# Mutating a minibinder against the kinase RdoA

The target was the Ser/Thr protein kinase RdoA (MazF antagonist) from an unclassified Paenibacillus, possibly a single domain of it: MDRLLDECQYSWYAEDIAIQLYYLLYVFGEDSKSERKVQYELFIKHFEQGYTEDGRHMPEGWKDQLGLFLRLREIIVFVGMHQSWDLSQPDDWTRDFLRDSRMRITKGVSLIDEF

The starting design was a 69-residue minibinder: SRRERIRRRLRAFPPGAAAFARRGRMSRSEARSARAMLPILREELGDDLTDEDVRTFLDNFLFFVRFFR

A model of the two together, with the target as the first chain:
Amino acid sequence: MDRLLDECQYSWYAEDIAIQLYYLLYVFGEDSKSERKVQYELFIKHFEQGYTEDGRHMPEGWKDQLGLFLRLREIIVFVGMHQSWDLSQPDDWTRDFLRDSRMRITKGVSLIDEF
Amino acid sequence: SRRERIRRRLRAFPPGAAAFARRGRMSRSEARSARAMLPILREELGDDLTDEDVRTFLDNFLFFVRFFR
């Protein structure tokens, strides 16, 4: 029982974290790979610190599936933009964002795979 | 400049994002993640970070995570 509850809690947090991390790395911090790695490491550090201050412990290995969840989130965002946004005259950012998204989706990679 | 480029990122989403973002109270997870991101924002903007910059960042963040749930 305790192990099943822990795994449910782990999966919920990793999925929830992935969309928030997606915003940080893919939308806000788009500049260079080295800069994104620093942002990733700082986010993880501060997120874990906040979690620990609440009296909880992150399950060991919780970060192992973040790449998978980021790939899933990219597909969701990609589809959602095509469904809900007017893309007939995209600005430069939107065009480049979607081009880069399509490339990563096709390759089956996330931004953190080589971190 | 780096500051100007970062400030443009804070406003990348369309008008009305703030109203959409304010539809509900921040969840515990959203608040924890926002707290984890603020030091990153402070490092990028330094002493020039204003309350308005933080509010704009939070609005864009919440719009995004709620719109693409």

The site was mostly helical and rich in aromatic side chains. In the starting model, the binder's third helix lay along target F43, H46 and F47 and hydrogen-bonded to target Q20. Its fourth helix set several phenylalanines against a surface that included target Y23, V77 and W85, while its first helix reached target F28, E30 and E35.

All structures and binding outcomes here are computer predictions, not measurements. Each candidate was built from the best design so far and compared with it, and mutations always refer to the binder.

## S33N

Predicted affinity fell with S33N. Binder S33, in the third helix, had hydrogen-bonded to target Q20 while fitting against target F43. Asparagine can also form hydrogen bonds, but its larger amide may have been hard to accommodate. The model could not place this candidate reliably, so that explanation is tentative. Serine stayed.

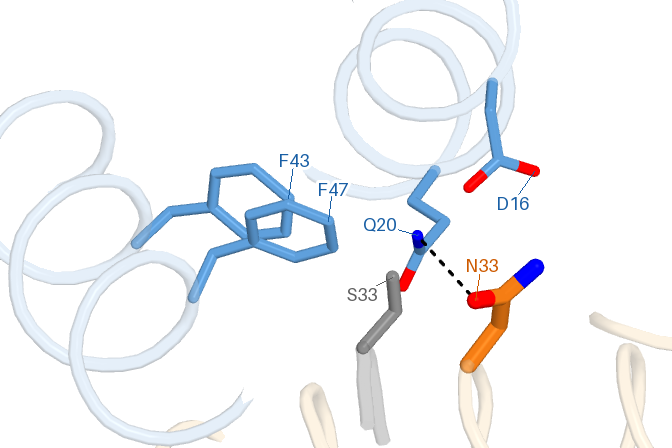
S33N beside target D16, Q20, F43 and F47, with the old side chain in gray, the new one in orange and target residues in blue. Only one of the repeated predictions is pictured each time, with dashes for its possible hydrogen bonds; the text follows the consensus of the predictions, so the two can differ.

## E44W/F64K

E44W/F64K was expected to reduce affinity sharply. Binder E44 had hydrogen-bonded to target Q39, and binder F64, in the fourth helix, had nestled among target Y22, Y23, V27 and V77. No trustworthy arrangement emerged for the new complex. A charged lysine plausibly suits that nonpolar patch poorly, but the tryptophan could also have contributed, and both mutations were dropped.

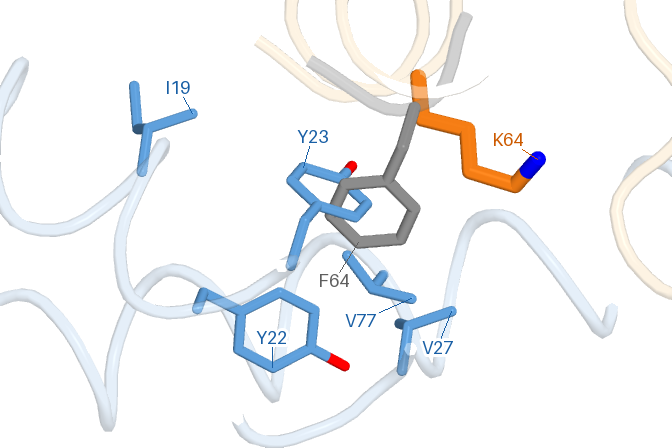
F64K with target I19, Y22, Y23, V27 and V77.

## P39L/I40M

The third-helix pair P39L/I40M was predicted to improve binding. Leucine rested against target H46, as proline had. Methionine kept isoleucine's contacts with target L24 and L42, but touched Q39 in place of F43. Elsewhere, binder R5 and E43 gained salt bridges to target E35 and K45, respectively.

Proline lacks the backbone NH that helices use for hydrogen bonding, so replacing it may have steadied the helix, although this candidate could not separate the two mutations. Both were carried forward.

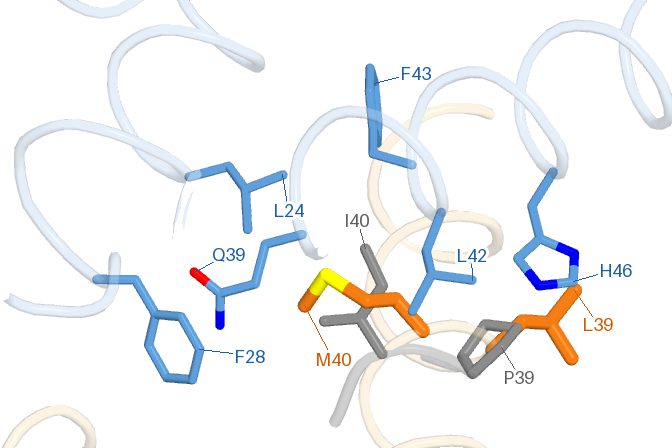
P39L/I40M among target L24, F28, Q39, L42, F43 and H46.

## R32L

Predicted affinity rose with R32L. The arginine, in the third helix, had lain against target F47 and Y51 and formed a salt bridge with D54, but it also sat near the positive target R56. Leucine kept the aromatic contacts and added target G50, while binder R28 took over the bridge to D54.

A nonpolar side chain probably suited this aromatic patch while relieving charge repulsion. Despite a few polar contacts lost elsewhere, this became the best design so far.

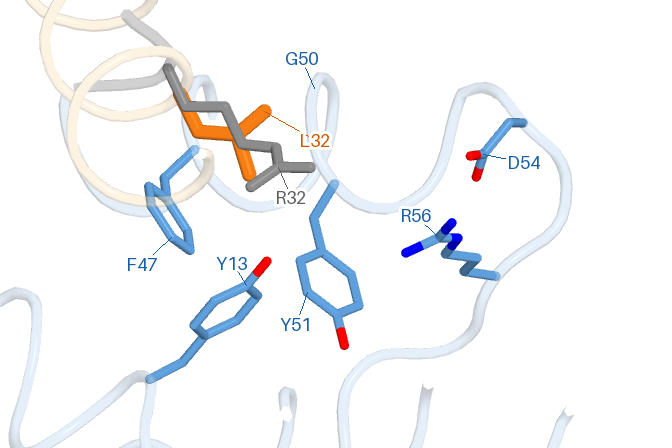
R32L near target F47, G50, Y51, D54 and R56.

## N60V

N60V was computed to be strongly unfavorable and was discarded. Binder N60, in the fourth helix, had only grazed target Y23. Valine made fuller contact there, but binder F13 lost target V27 and binder F64 lost target V77. Valine branches close to the backbone and is a mediocre helix former, so it may have disturbed the neighboring packing.

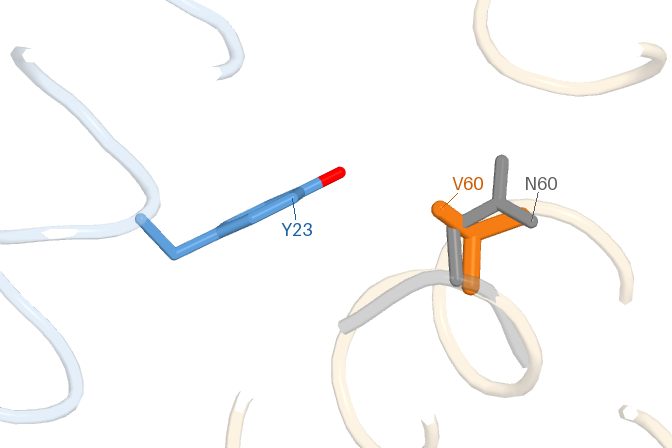
N60V next to target Y23.

## F63Y

F63Y left predicted affinity essentially unchanged. Binder F63, in the fourth helix, had scarcely reached target W85, whereas tyrosine lay against it and formed a hydrogen bond. Binder R9 meanwhile lost its packing with target E30. A new hydrogen bond need not bring a net gain, since it often replaces one made to water. Phenylalanine was retained.

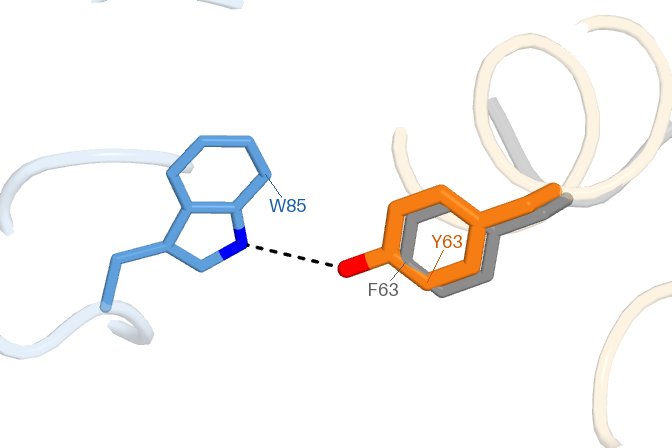
F63Y next to target W85.

## F64L

F64L ranked far worse. In the best design so far, binder F64 touched target I19, Y22, Y23, V27 and V77. Leucine lost I19 and V77, and a new backbone hydrogen bond to target R73 did not compensate. Because leucine is also nonpolar, this single mutation suggests that the pocket needed the size and shape of the ring, which stayed.

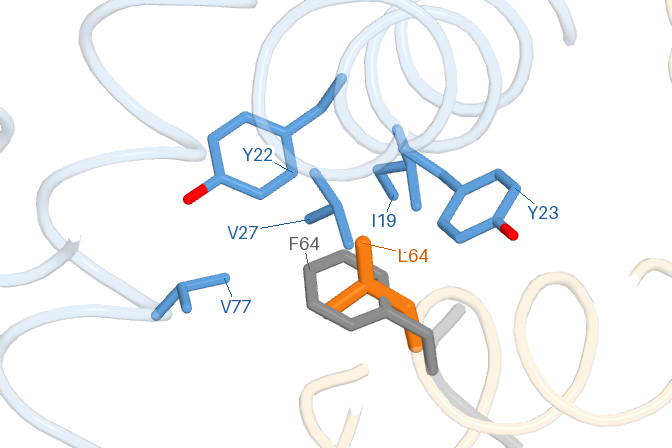
F64L among target I19, Y22, Y23, V27 and V77.

## L32S/R69A

Predicted affinity dropped steeply with L32S/R69A. Serine at binder position 32 still touched target F47 but gave up G50 and Y51. Alanine at position 69, the binder's C-terminus, removed a positive charge close to target R73 and made almost no contact. Lost nonpolar coverage at 32 is the likelier cause, though neither mutation was tested alone. Neither was kept.

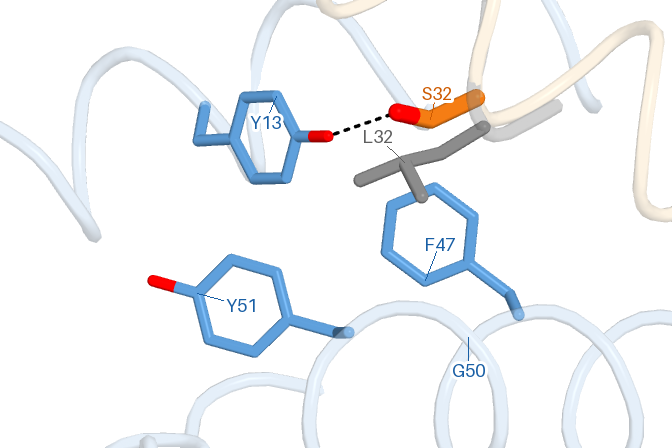
L32S near target Y13, F47, G50 and Y51.

## S29T

S29T ranked about level with the best design so far and was not adopted. Binder S29, in the third helix, had hydrogen-bonded to target D16 and Q20. Threonine lost those bonds and leaned on target Y13 instead. Either the new contact offset the loss, or the bonds had contributed little.

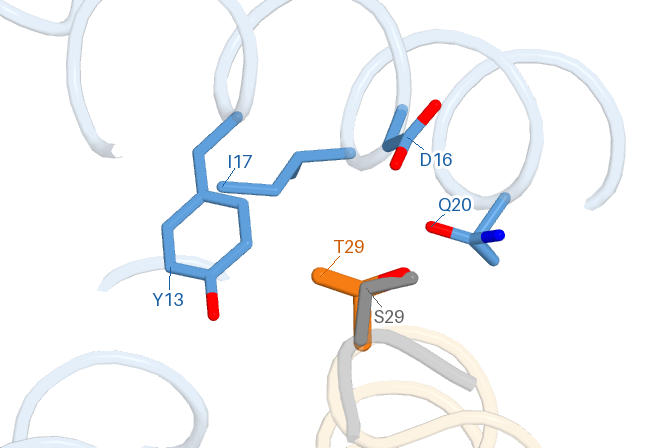
S29T with target Y13, D16, I17 and Q20.

## M40W/N60R

M40W/N60R was predicted to impair binding. Binder M40 had by now settled against target L24, Q39, L42 and F43. Tryptophan reached target F28 but lost L42 and F43, perhaps because its rigid ring could not follow the same groove. Arginine at 60 remained marginal to target Y23, and binder F67 lost target W85. The cost could not be assigned to either mutation, and both were set aside.

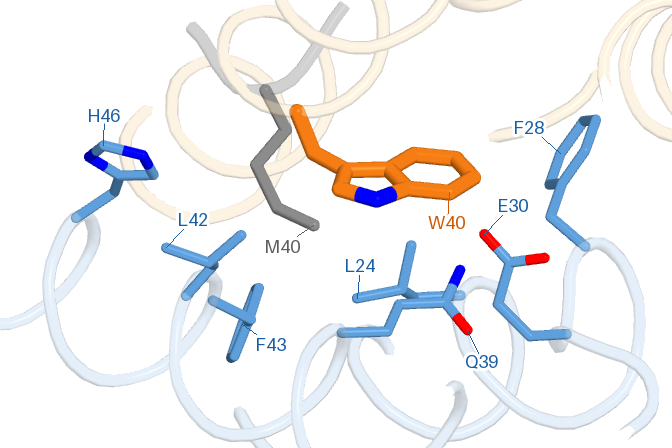
M40W among target L24, F28, Q39, L42 and F43.

## M40I/F63Y

M40I/F63Y was computed to be roughly neutral. The restored isoleucine touched target L42 and F43 but not L24 or Q39, and this time binder Y63 only brushed target W85. Since F63Y alone had also been neutral, methionine and isoleucine seemed about equally suitable at 40. That hints that P39L supplied the earlier gain. The best design so far kept M40 and F63.

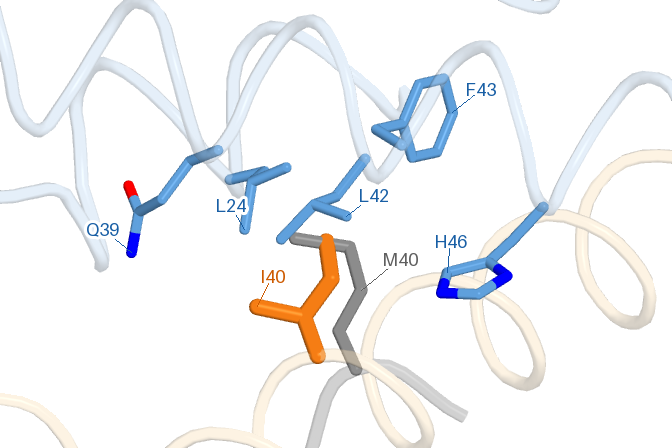
M40I with target L24, Q39, L42, F43 and H46.

## A36Q

A36Q was expected to reduce affinity substantially. Binder A36, in the third helix, sat directly against target F43 and H46. Glutamine touched the same residues, but the binder shifted on the target and lost contacts, including binder M37 with target F43 and binder F13 with target V27. There was probably too little room for a long polar side chain, and alanine remained.

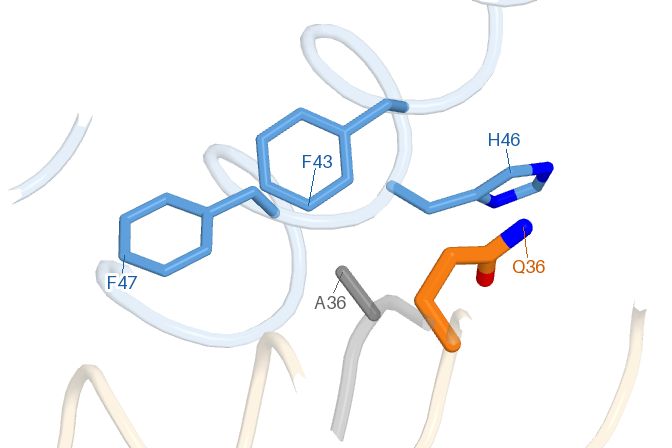
A36Q against target F43, H46 and F47.

## S29D/F57V

The pair S29D/F57V ranked much worse and was rejected. Aspartate at 29 formed a salt bridge with target R56, but it lost serine's hydrogen bonds and brought a negative charge close to target D16. Valine at 57, in the fourth helix, still touched target F28, while binder M37 and M40 both lost target F43. Charge repulsion, the loss of a large supporting side chain, or both could explain the result.

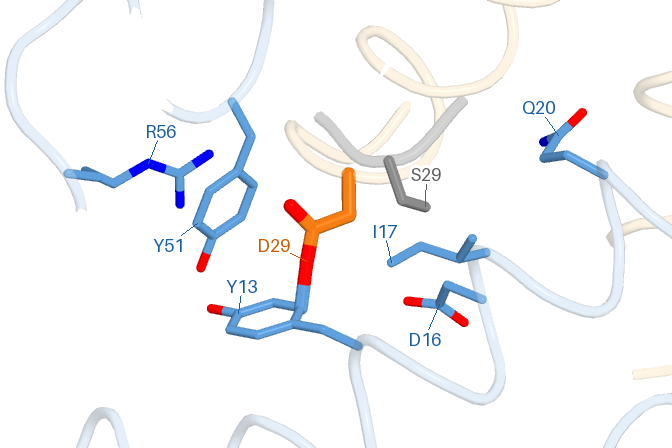
S29D near target D16, Q20, Y51 and R56.

## A36V/F64Q

Predicted affinity fell with A36V/F64Q. Valine kept alanine's contacts with target F43 and H46. Glutamine at 64 retained only Y23 from the ring's pocket and added a backbone hydrogen bond to target R73, while binder R9 moved toward target V27. The decline fits the other replacements of F64, but valine's own effect remained unknown. Neither mutation went forward.

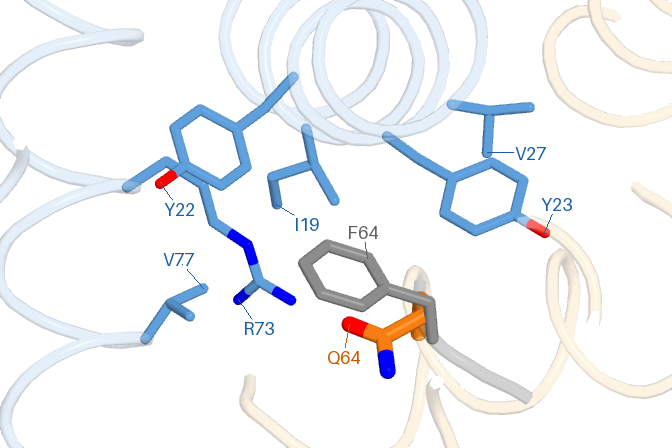
F64Q with target I19, Y22, Y23, V27, R73 and V77.

## M37G

M37G was expected to enhance affinity. Binder M37, in the third helix, had pressed against target Q20, L24 and F43, whereas glycine made only glancing contact with L24 and F28. The first helix also rearranged: binder R2 hydrogen-bonded to the backbone of target F28, and binder I6 met that residue as R9 and L10 left it.

The local contacts do not explain the gain, and glycine usually destabilizes helices. Removing bulk may have let the surrounding residues settle better. M37G joined the best design so far.

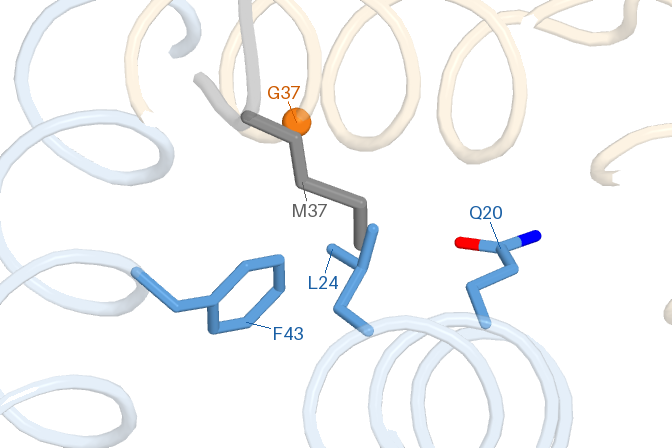
M37G near target Q20, L24 and F43.

## N60H

N60H made no appreciable difference to predicted binding. Unlike the asparagine, histidine lay against target Y23 and hydrogen-bonded to it. However, binder F13 lost its own contact with Y23, and binder R28 lost its salt bridge to target D54. Gains and losses may have cancelled, and N60 stayed.

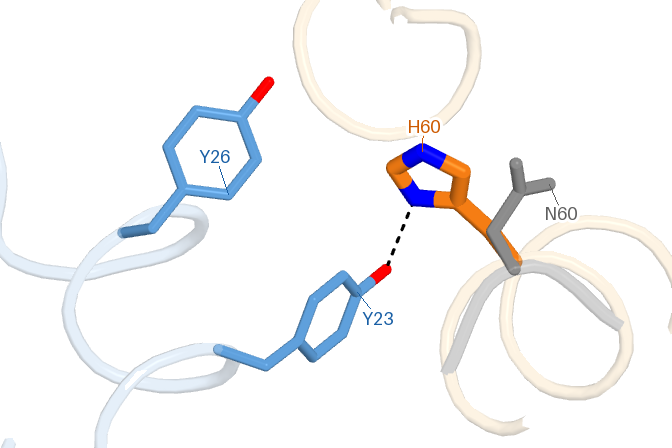
N60H beside target Y23 and Y26.

## L39M

With L39M, predicted affinity held about steady. Methionine rested on target H46 just as leucine had, although binder R35 lost a hydrogen bond to that residue's backbone. Both side chains are nonpolar and favor helices, which may explain the tie. Leucine was kept.

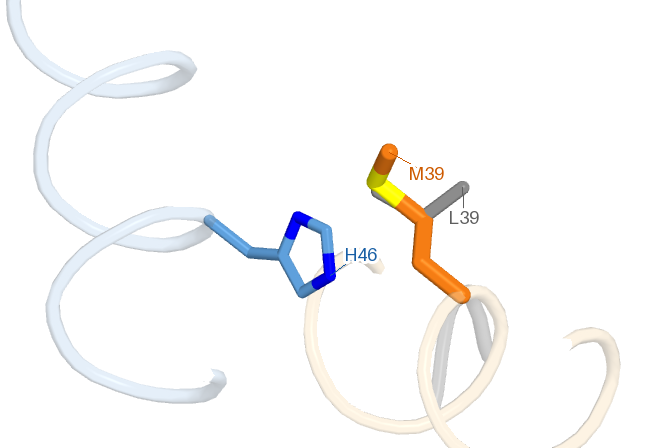
L39M next to target H46.

## The final design

The best design overall carried R32L, M37G, P39L and I40M. It ranked far better than the start, and its interface was predicted with confidence.

Final sequence: SRRERIRRRLRAFPPGAAAFARRGRMSRSEALSARAGLLMLREELGDDLTDEDVRTFLDNFLFFVRFFR

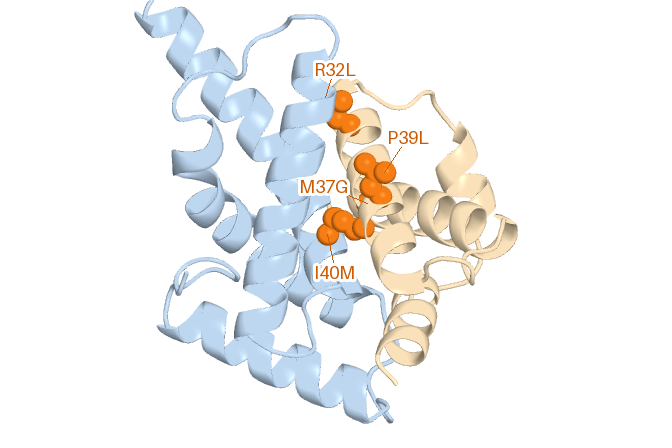
The final complex, with the target in pale blue, the binder in pale orange and side chains that differ from the start as orange spheres.

## What this target wants from a binder

The predictions favor an aromatic face on the binder's fourth helix. F64 had the best support, filling the pocket formed by target I19, Y22, Y23 and V77; every candidate that replaced it ranked worse. Binder F57, F61, F67 and F68 extended this face from target L24 to W85, and binder R2 and R9 formed salt bridges with target D31, though none of these was tested alone.

On the third helix, the models favor small residues at close approaches: serine at 33 for target Q20, alanine at 36 against target F43 and H46, and glycine over methionine at 37. Around them, medium nonpolar side chains did well: leucine at 32 against target F47 and Y51, leucine or methionine at 39, and methionine or isoleucine at 40.

The predictions argue against asparagine at 33, glutamine at 36, valine at 60 and giving up the ring at 64. Paired mutations cast weaker doubt on serine at 32, tryptophan at 40, valine at 57 and a negative charge at 29, near target D16. Extra hydrogen bonds from positions 60 and 63 brought no predicted benefit, so a new contact is best judged together with what the rest of the interface loses.